Nanobody edits against a Bernardetia T9SS type A sorting domain-containing protein

Target sequence (possibly a single domain of the protein): LLVYPNPIQDVVKVKSKDKILAIDILNVQGQVVSSVQNSNTIKLNNVAKGMYLLKVTTDKGIQTKRIVKE

Starting nanobody (VHH, 121 residues): QVQLVESGGGSVQAGGSLRLSCAASGYTEGILLMAWFRQAPGKGDERVAVIFTDDGVTNYADSVKGRFTISQDNAKNTVYLQMNSLKPEDTALYYCASVSLTPRGRFATNWGQGTQVTVSS

The site lay across the target's strand residues L26, M51, Y52, L53, K55, I62, T64, K65 and R66 and the loop residues V28, Q29 and G30. It offered a hydrophobic patch bordered by basic side chains. The starting nanobody met it with all three CDRs and with framework residues F37 and R47. Positions are numbered sequentially along each chain, not by an antibody scheme.

Each effect reported here rests on how a predictive model judged the interface, so structures and outcomes alike were computed, not measured. Every trial edited the reference, meaning the top-ranked design at that point, and was compared with it.

Trial 1. L101Y, in CDR3, ranked worse than the starting design. The leucine had rested against target I62, a simple pairing of aliphatic side chains. With tyrosine, the model could not place the nanobody reliably, so no new contacts could be read. A rigid ring with a polar tip may have suited this spot less well than leucine. The edit was dropped.

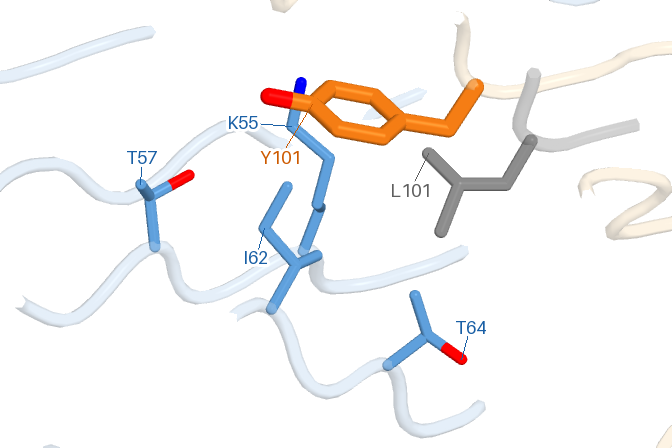
L101Y beside target K55, T57, I62 and T64, with the old side chain gray, the new one orange and target residues blue. Dashes in these pictures mark polar contacts in a single prediction; the text follows the consensus of the predictions, so the two can differ.

Trial 2. With D55K in CDR2 and L101E in CDR3, predicted affinity fell. Binder D55 had formed a salt bridge with target R66, and binder L101 had touched target I62. The variant had no dependable binding geometry. Lysine would bring a positive charge up to an arginine, and glutamate would replace a hydrophobic contact with a charge. Either could have caused the loss, and neither was kept.

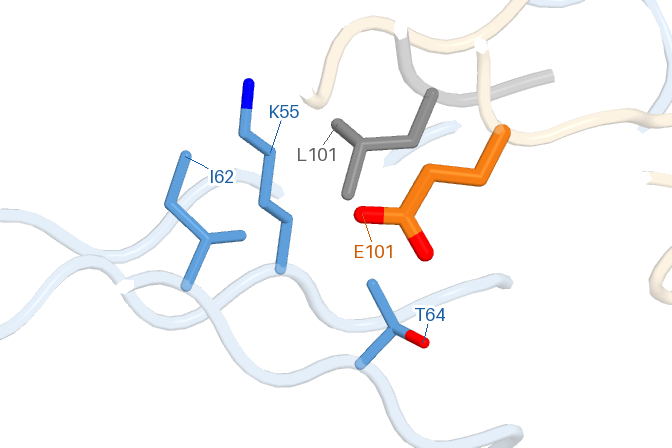
L101E with target K55, I62 and T64.

Trial 3. The CDR2 pair F52S and D55E underperformed in silico. Binder F52 had spread its ring over target M51, L53 and R66, next to the salt bridge from binder D55. The edited complex was too uncertain to interpret. Serine would leave most of the ring's space empty, while glutamate would keep the charge but extend its reach. Lost hydrophobic surface seemed the likelier cause, although the pair could not prove it. The starting design remained the reference.

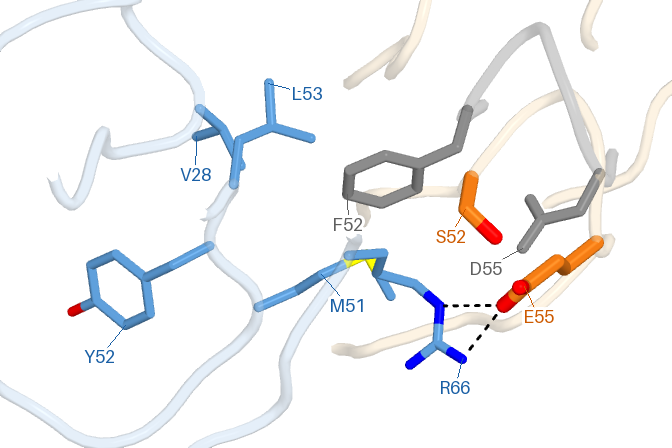
F52S and D55E with target V28, M51, Y52, L53 and R66.

Trial 4. F107V, in CDR3, ranked far better. The phenylalanine had lain against target L26 and K55. Valine kept L26, gave up K55 and reached G30 in the target loop. Elsewhere, binder V57 gained contact with target M51, and binder V99 with target Q29. These changes suggested that a smaller hydrophobic side chain let the nanobody settle more closely across the site. F107V was carried forward in the new reference.

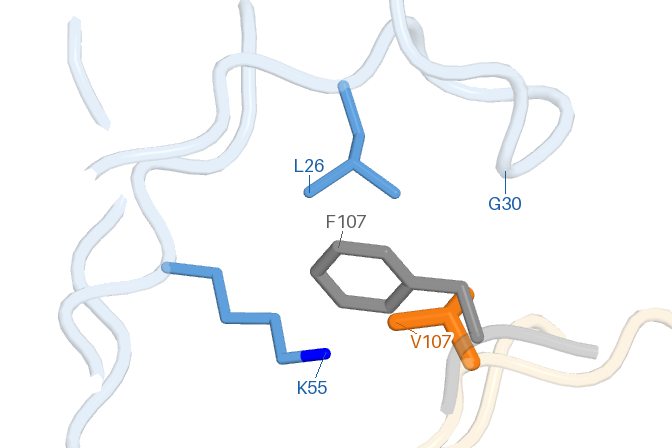
F107V with target L26, G30 and K55.

Trial 5. V99S, in CDR3, made the nanobody far less likely to bind, by the model. The valine had sat against target Q29 and G30, and with serine no convincing arrangement of the two chains emerged. Because glycine has no side chain, a compact nonpolar group can lie close to the backbone there. Serine, smaller and polar, probably could not supply that fit. The valine stayed.

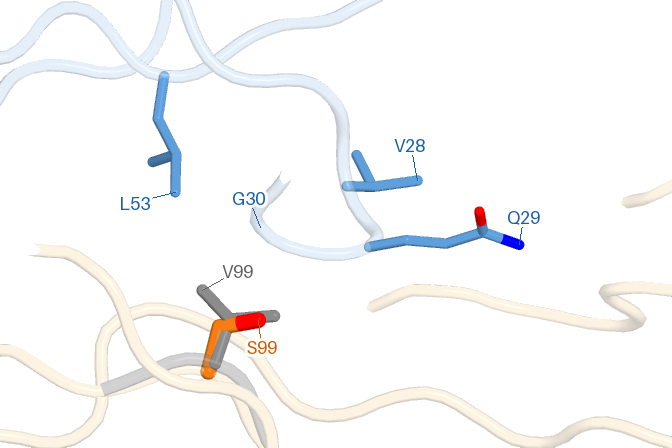
V99S, laid onto the earlier design's pose, with target V28, Q29, G30 and L53.

Trial 6. L33W in CDR1, together with D55Y in CDR2, sent predicted affinity sharply down. Binder L33 had fitted against target V28 and L53, and binder D55 had paired with target R66. The model left the variant's position unresolved. Tryptophan may have crowded the hydrophobic patch, and tyrosine removed the charge needed for the salt bridge, but their shares of the loss were unknown. Both were discarded.

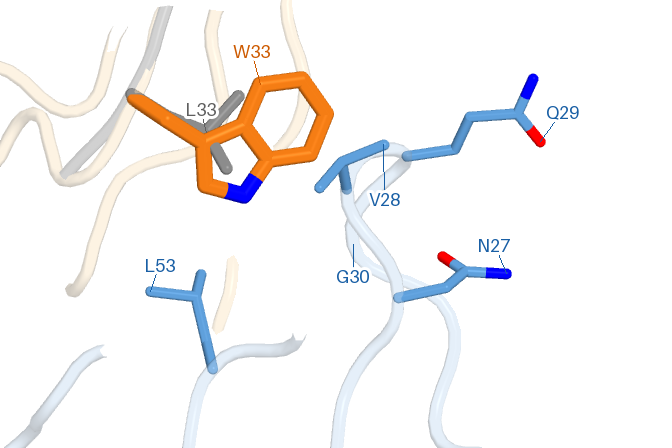
L33W, laid onto the earlier design's pose, with target N27, V28, Q29, G30 and L53.

Trial 7. L101T ranked far worse. The leucine's contact with target I62 was again at stake, and the threonine variant yielded no trustworthy complex. Threonine is shorter and more polar, so it may have fallen short of I62. Taken with the tyrosine result, this suggested that both the shape and the nonpolar character of leucine mattered. The reference was unchanged.

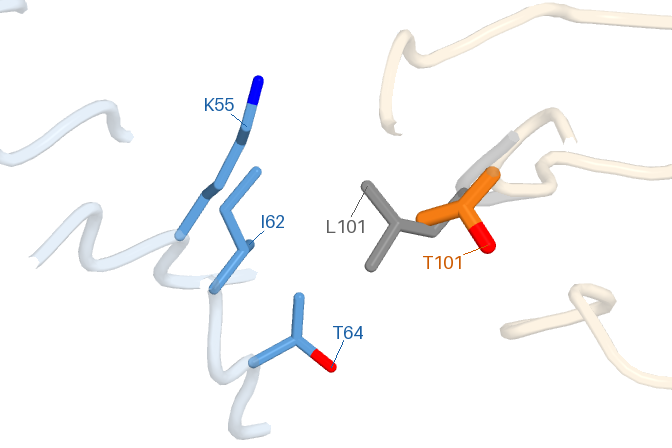
L101T, laid onto the earlier design's pose, with target K55, I62 and T64.

Trial 8. V99I underperformed in silico by a wide margin. Isoleucine kept the valine's contacts with target Q29 and G30 and added V28. In the framework, binder R47 picked up target V28, while binder F37 lost target Q29. The extra carbon may have shifted the nanobody against the loop, though the contacts alone did not explain so large a drop. With serine also disfavored, position 99 appeared closely matched to valine, which was retained.

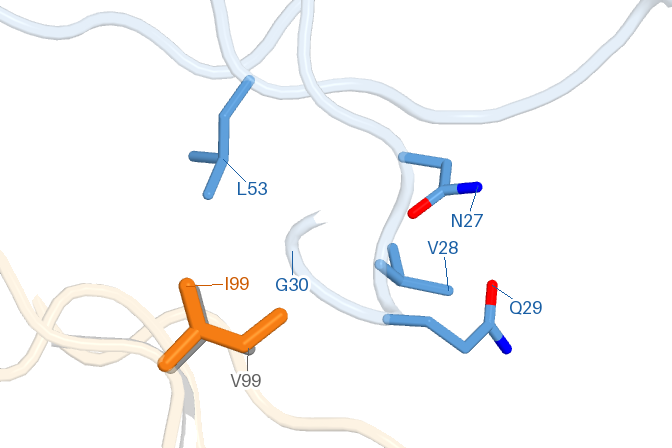
V99I with target N27, V28, Q29, G30 and L53.

Trial 9. For L32I, in CDR1, predicted affinity fell steeply. In the reference, the leucine touched target L53 and T64; the isoleucine variant could not be positioned with any certainty. The two residues are isomers, but isoleucine branches nearer the backbone. That difference may have spoiled the fit on the target strands or altered the shape of CDR1. The edit was not kept.

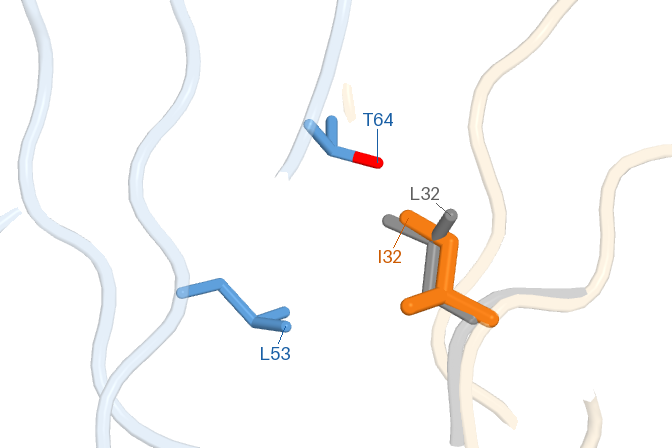
L32I with target L53 and T64.

Trial 10. T102D and V107W, both in CDR3, left the design far less likely to bind, by the model. Binder T102 had made no consistent contact with the target, whereas binder V107 had sat against target L26 and G30. No reliable structure of the complex resulted. Tryptophan restored bulk where reducing it had helped, which made it the natural suspect, but the new aspartate could also have disturbed the loop. Both edits were dropped.

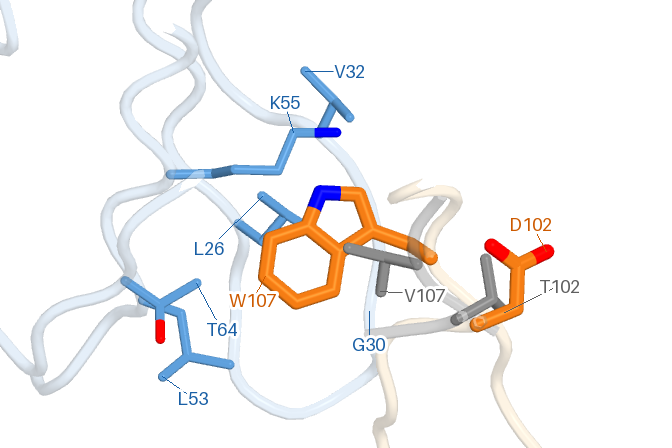
V107W and T102D with target L26, G30, V32, L53, K55 and T64.

Trial 11. V107W combined with neighboring A108V ranked far worse. Binder A108 had no regular partner on the target, and the model again failed to settle on a binding mode. Tryptophan had now accompanied a large loss with two different companion edits. This strengthened the inference that the space by target L26 and G30 suited a small side chain, although V107W was not tested alone. The reference stood.

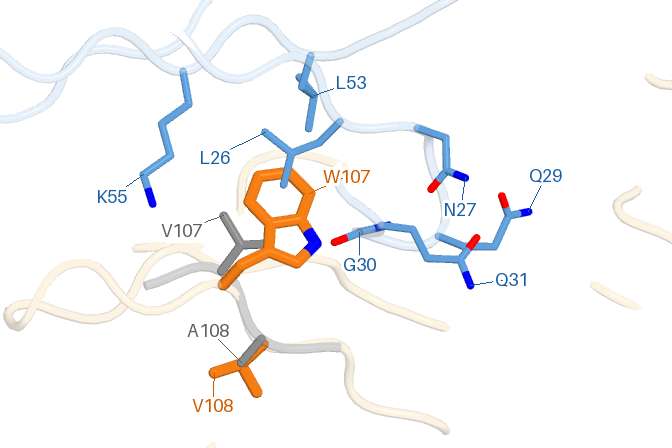
V107W and A108V with target L26, N27, Q29, G30, Q31, L53 and K55.

Trial 12. With M34R in CDR1 and D54E in CDR2, predicted affinity rose. Binder position 34 made no lasting target contact as either methionine or arginine. Binder D54 had made none either, but the longer glutamate grazed target T64, K65 and R66. Extending an acid toward that basic edge was a plausible benefit, though an indirect effect of R34 could not be excluded. Both edits entered the reference.

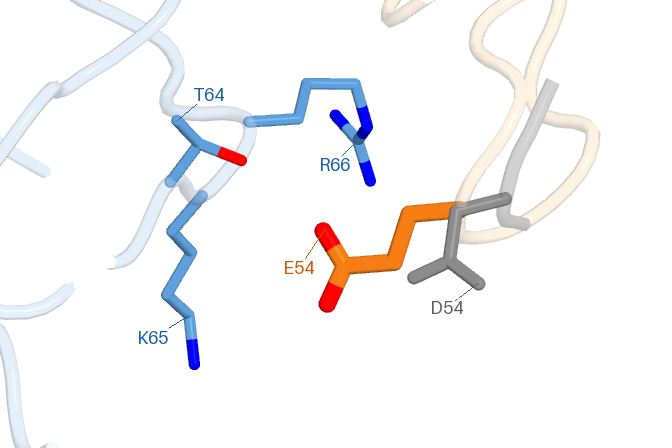
D54E with target T64, K65 and R66.

Trial 13. The CDR2 edits T53I and T58L outperformed the reference in silico. Binder position 53 had no persistent target contact before or after, and position 58 lost its faint touch on target M51. The gains appeared nearby: binder F52 reached target V28, and binder E54 formed a salt bridge with target K65. The edits may have adjusted CDR2 so that its contacting residues were better presented. Neither could be credited alone, and both were carried forward.

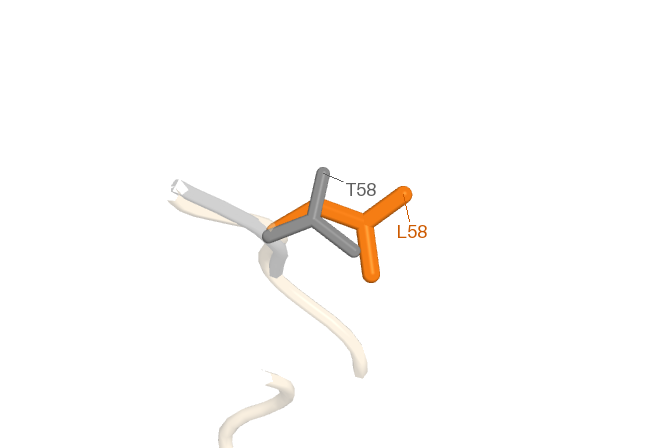
T58L, with no target residue close enough to be drawn.

Trial 14. L101F and T109L, in CDR3, ranked far worse. Binder L101 had leaned on target I62, and binder T109 had made a hydrogen bond to the backbone of target Q29. The variant's placement was too doubtful to give contacts. Leucine at 109 has no hydroxyl for such a bond, and phenylalanine put a ring at 101, where tyrosine had already fared poorly. Either may have contributed, and neither was adopted.

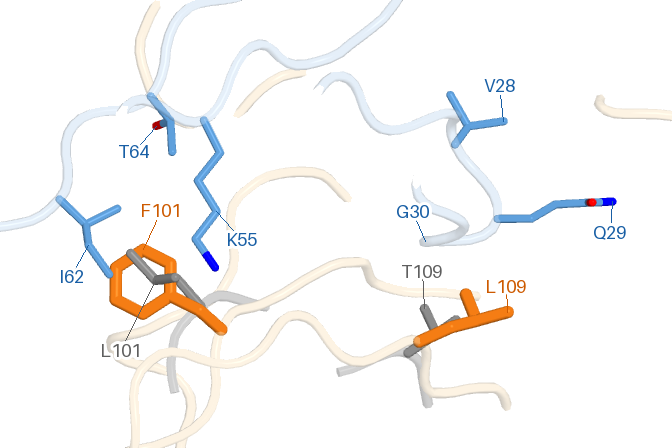
L101F and T109L with target V28, Q29, G30, K55, I62 and T64.

Trial 15. F52D in CDR2 with G105V in CDR3 brought a large fall in predicted affinity. Binder F52 had covered target V28, M51, L53 and R66, and the backbone of binder G105 had hydrogen-bonded to target K55. The model found no credible complex. Aspartate would put a charge on a mostly hydrophobic patch, and valine could restrict a backbone shape that glycine allowed. The two effects could not be separated, and the reference was retained.

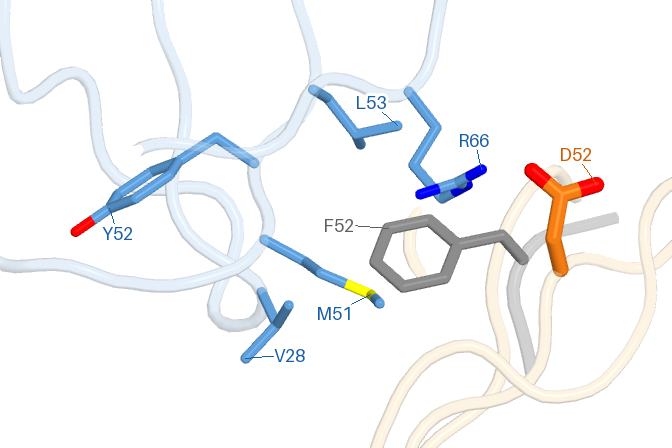
F52D, laid onto the earlier design's pose, with target V28, M51, Y52, L53 and R66.

Trial 16. L101Y, repeated on the current reference, was far less likely to bind, by the model. This time the contacts could be read: tyrosine kept the leucine's contact with target I62 and added T64. Those contacts did not account for the loss, and showed that touching more of the target need not improve a prediction. The result agreed with trial 1, and leucine stayed.

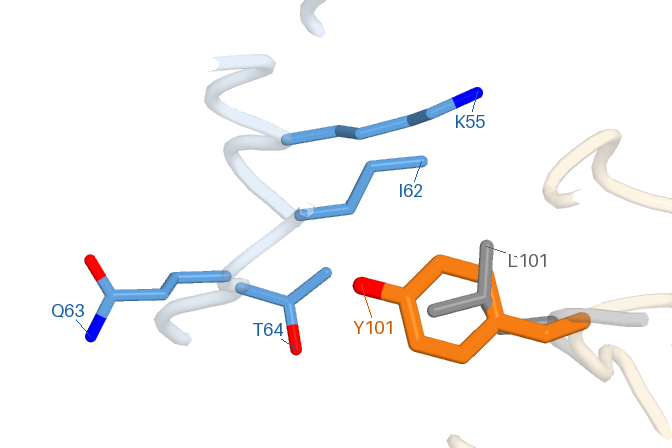
L101Y with target K55, I62, Q63 and T64.

The best design overall was the one from trial 13, carrying M34R, T53I, D54E, T58L and F107V. It ranked far better than the starting nanobody, and its interface was modelled with confidence.

Final sequence: QVQLVESGGGSVQAGGSLRLSCAASGYTEGILLRAWFRQAPGKGDERVAVIFIEDGVLNYADSVKGRFTISQDNAKNTVYLQMNSLKPEDTALYYCASVSLTPRGRVATNWGQGTQVTVSS

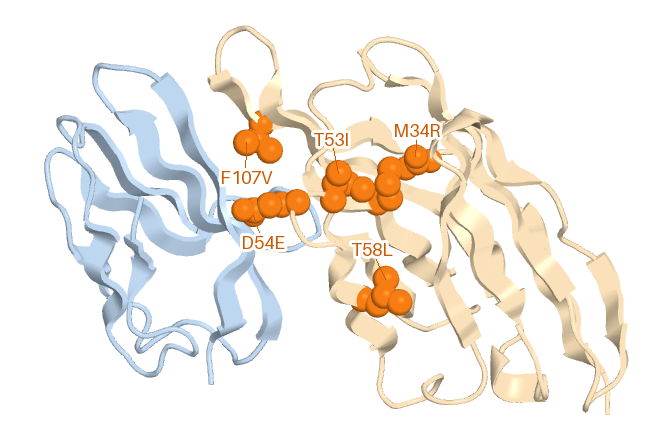
The whole final complex, with the target pale blue, the binder pale orange and the side chains that differ from the start shown as orange spheres.

Against this target, the predictions favored closely fitted hydrophobic side chains over the central patch. Binder L32, L33, V50, F52 and V57 together covered target V28, M51, L53 and T64, with binder N59 also on M51 and framework F37 and R47 against the target loop. In CDR3, the preferred residues were valine at 99 against target Q29 and G30, leucine at 101 against target I62, and a small hydrophobic residue, valine, at 107 against target L26.

Around that patch, the predictions favored acids facing the basic edge, with binder E54 paired to target K65 and binder D55 to target R66. They also retained the hydrogen bonds from the backbone of binder G105 to target K55 and from binder T109 to the backbone of target Q29. The evidence for these polar positions, as for L33 and F52, came only from paired edits.

The predictions disfavored aromatic bulk at binder positions 101 and 107, small polar residues in place of hydrophobic contacts, and even the conservative edits L32I and V99I. Gains came from trimming one large side chain and from paired edits at the margin of the interface that left its core in place.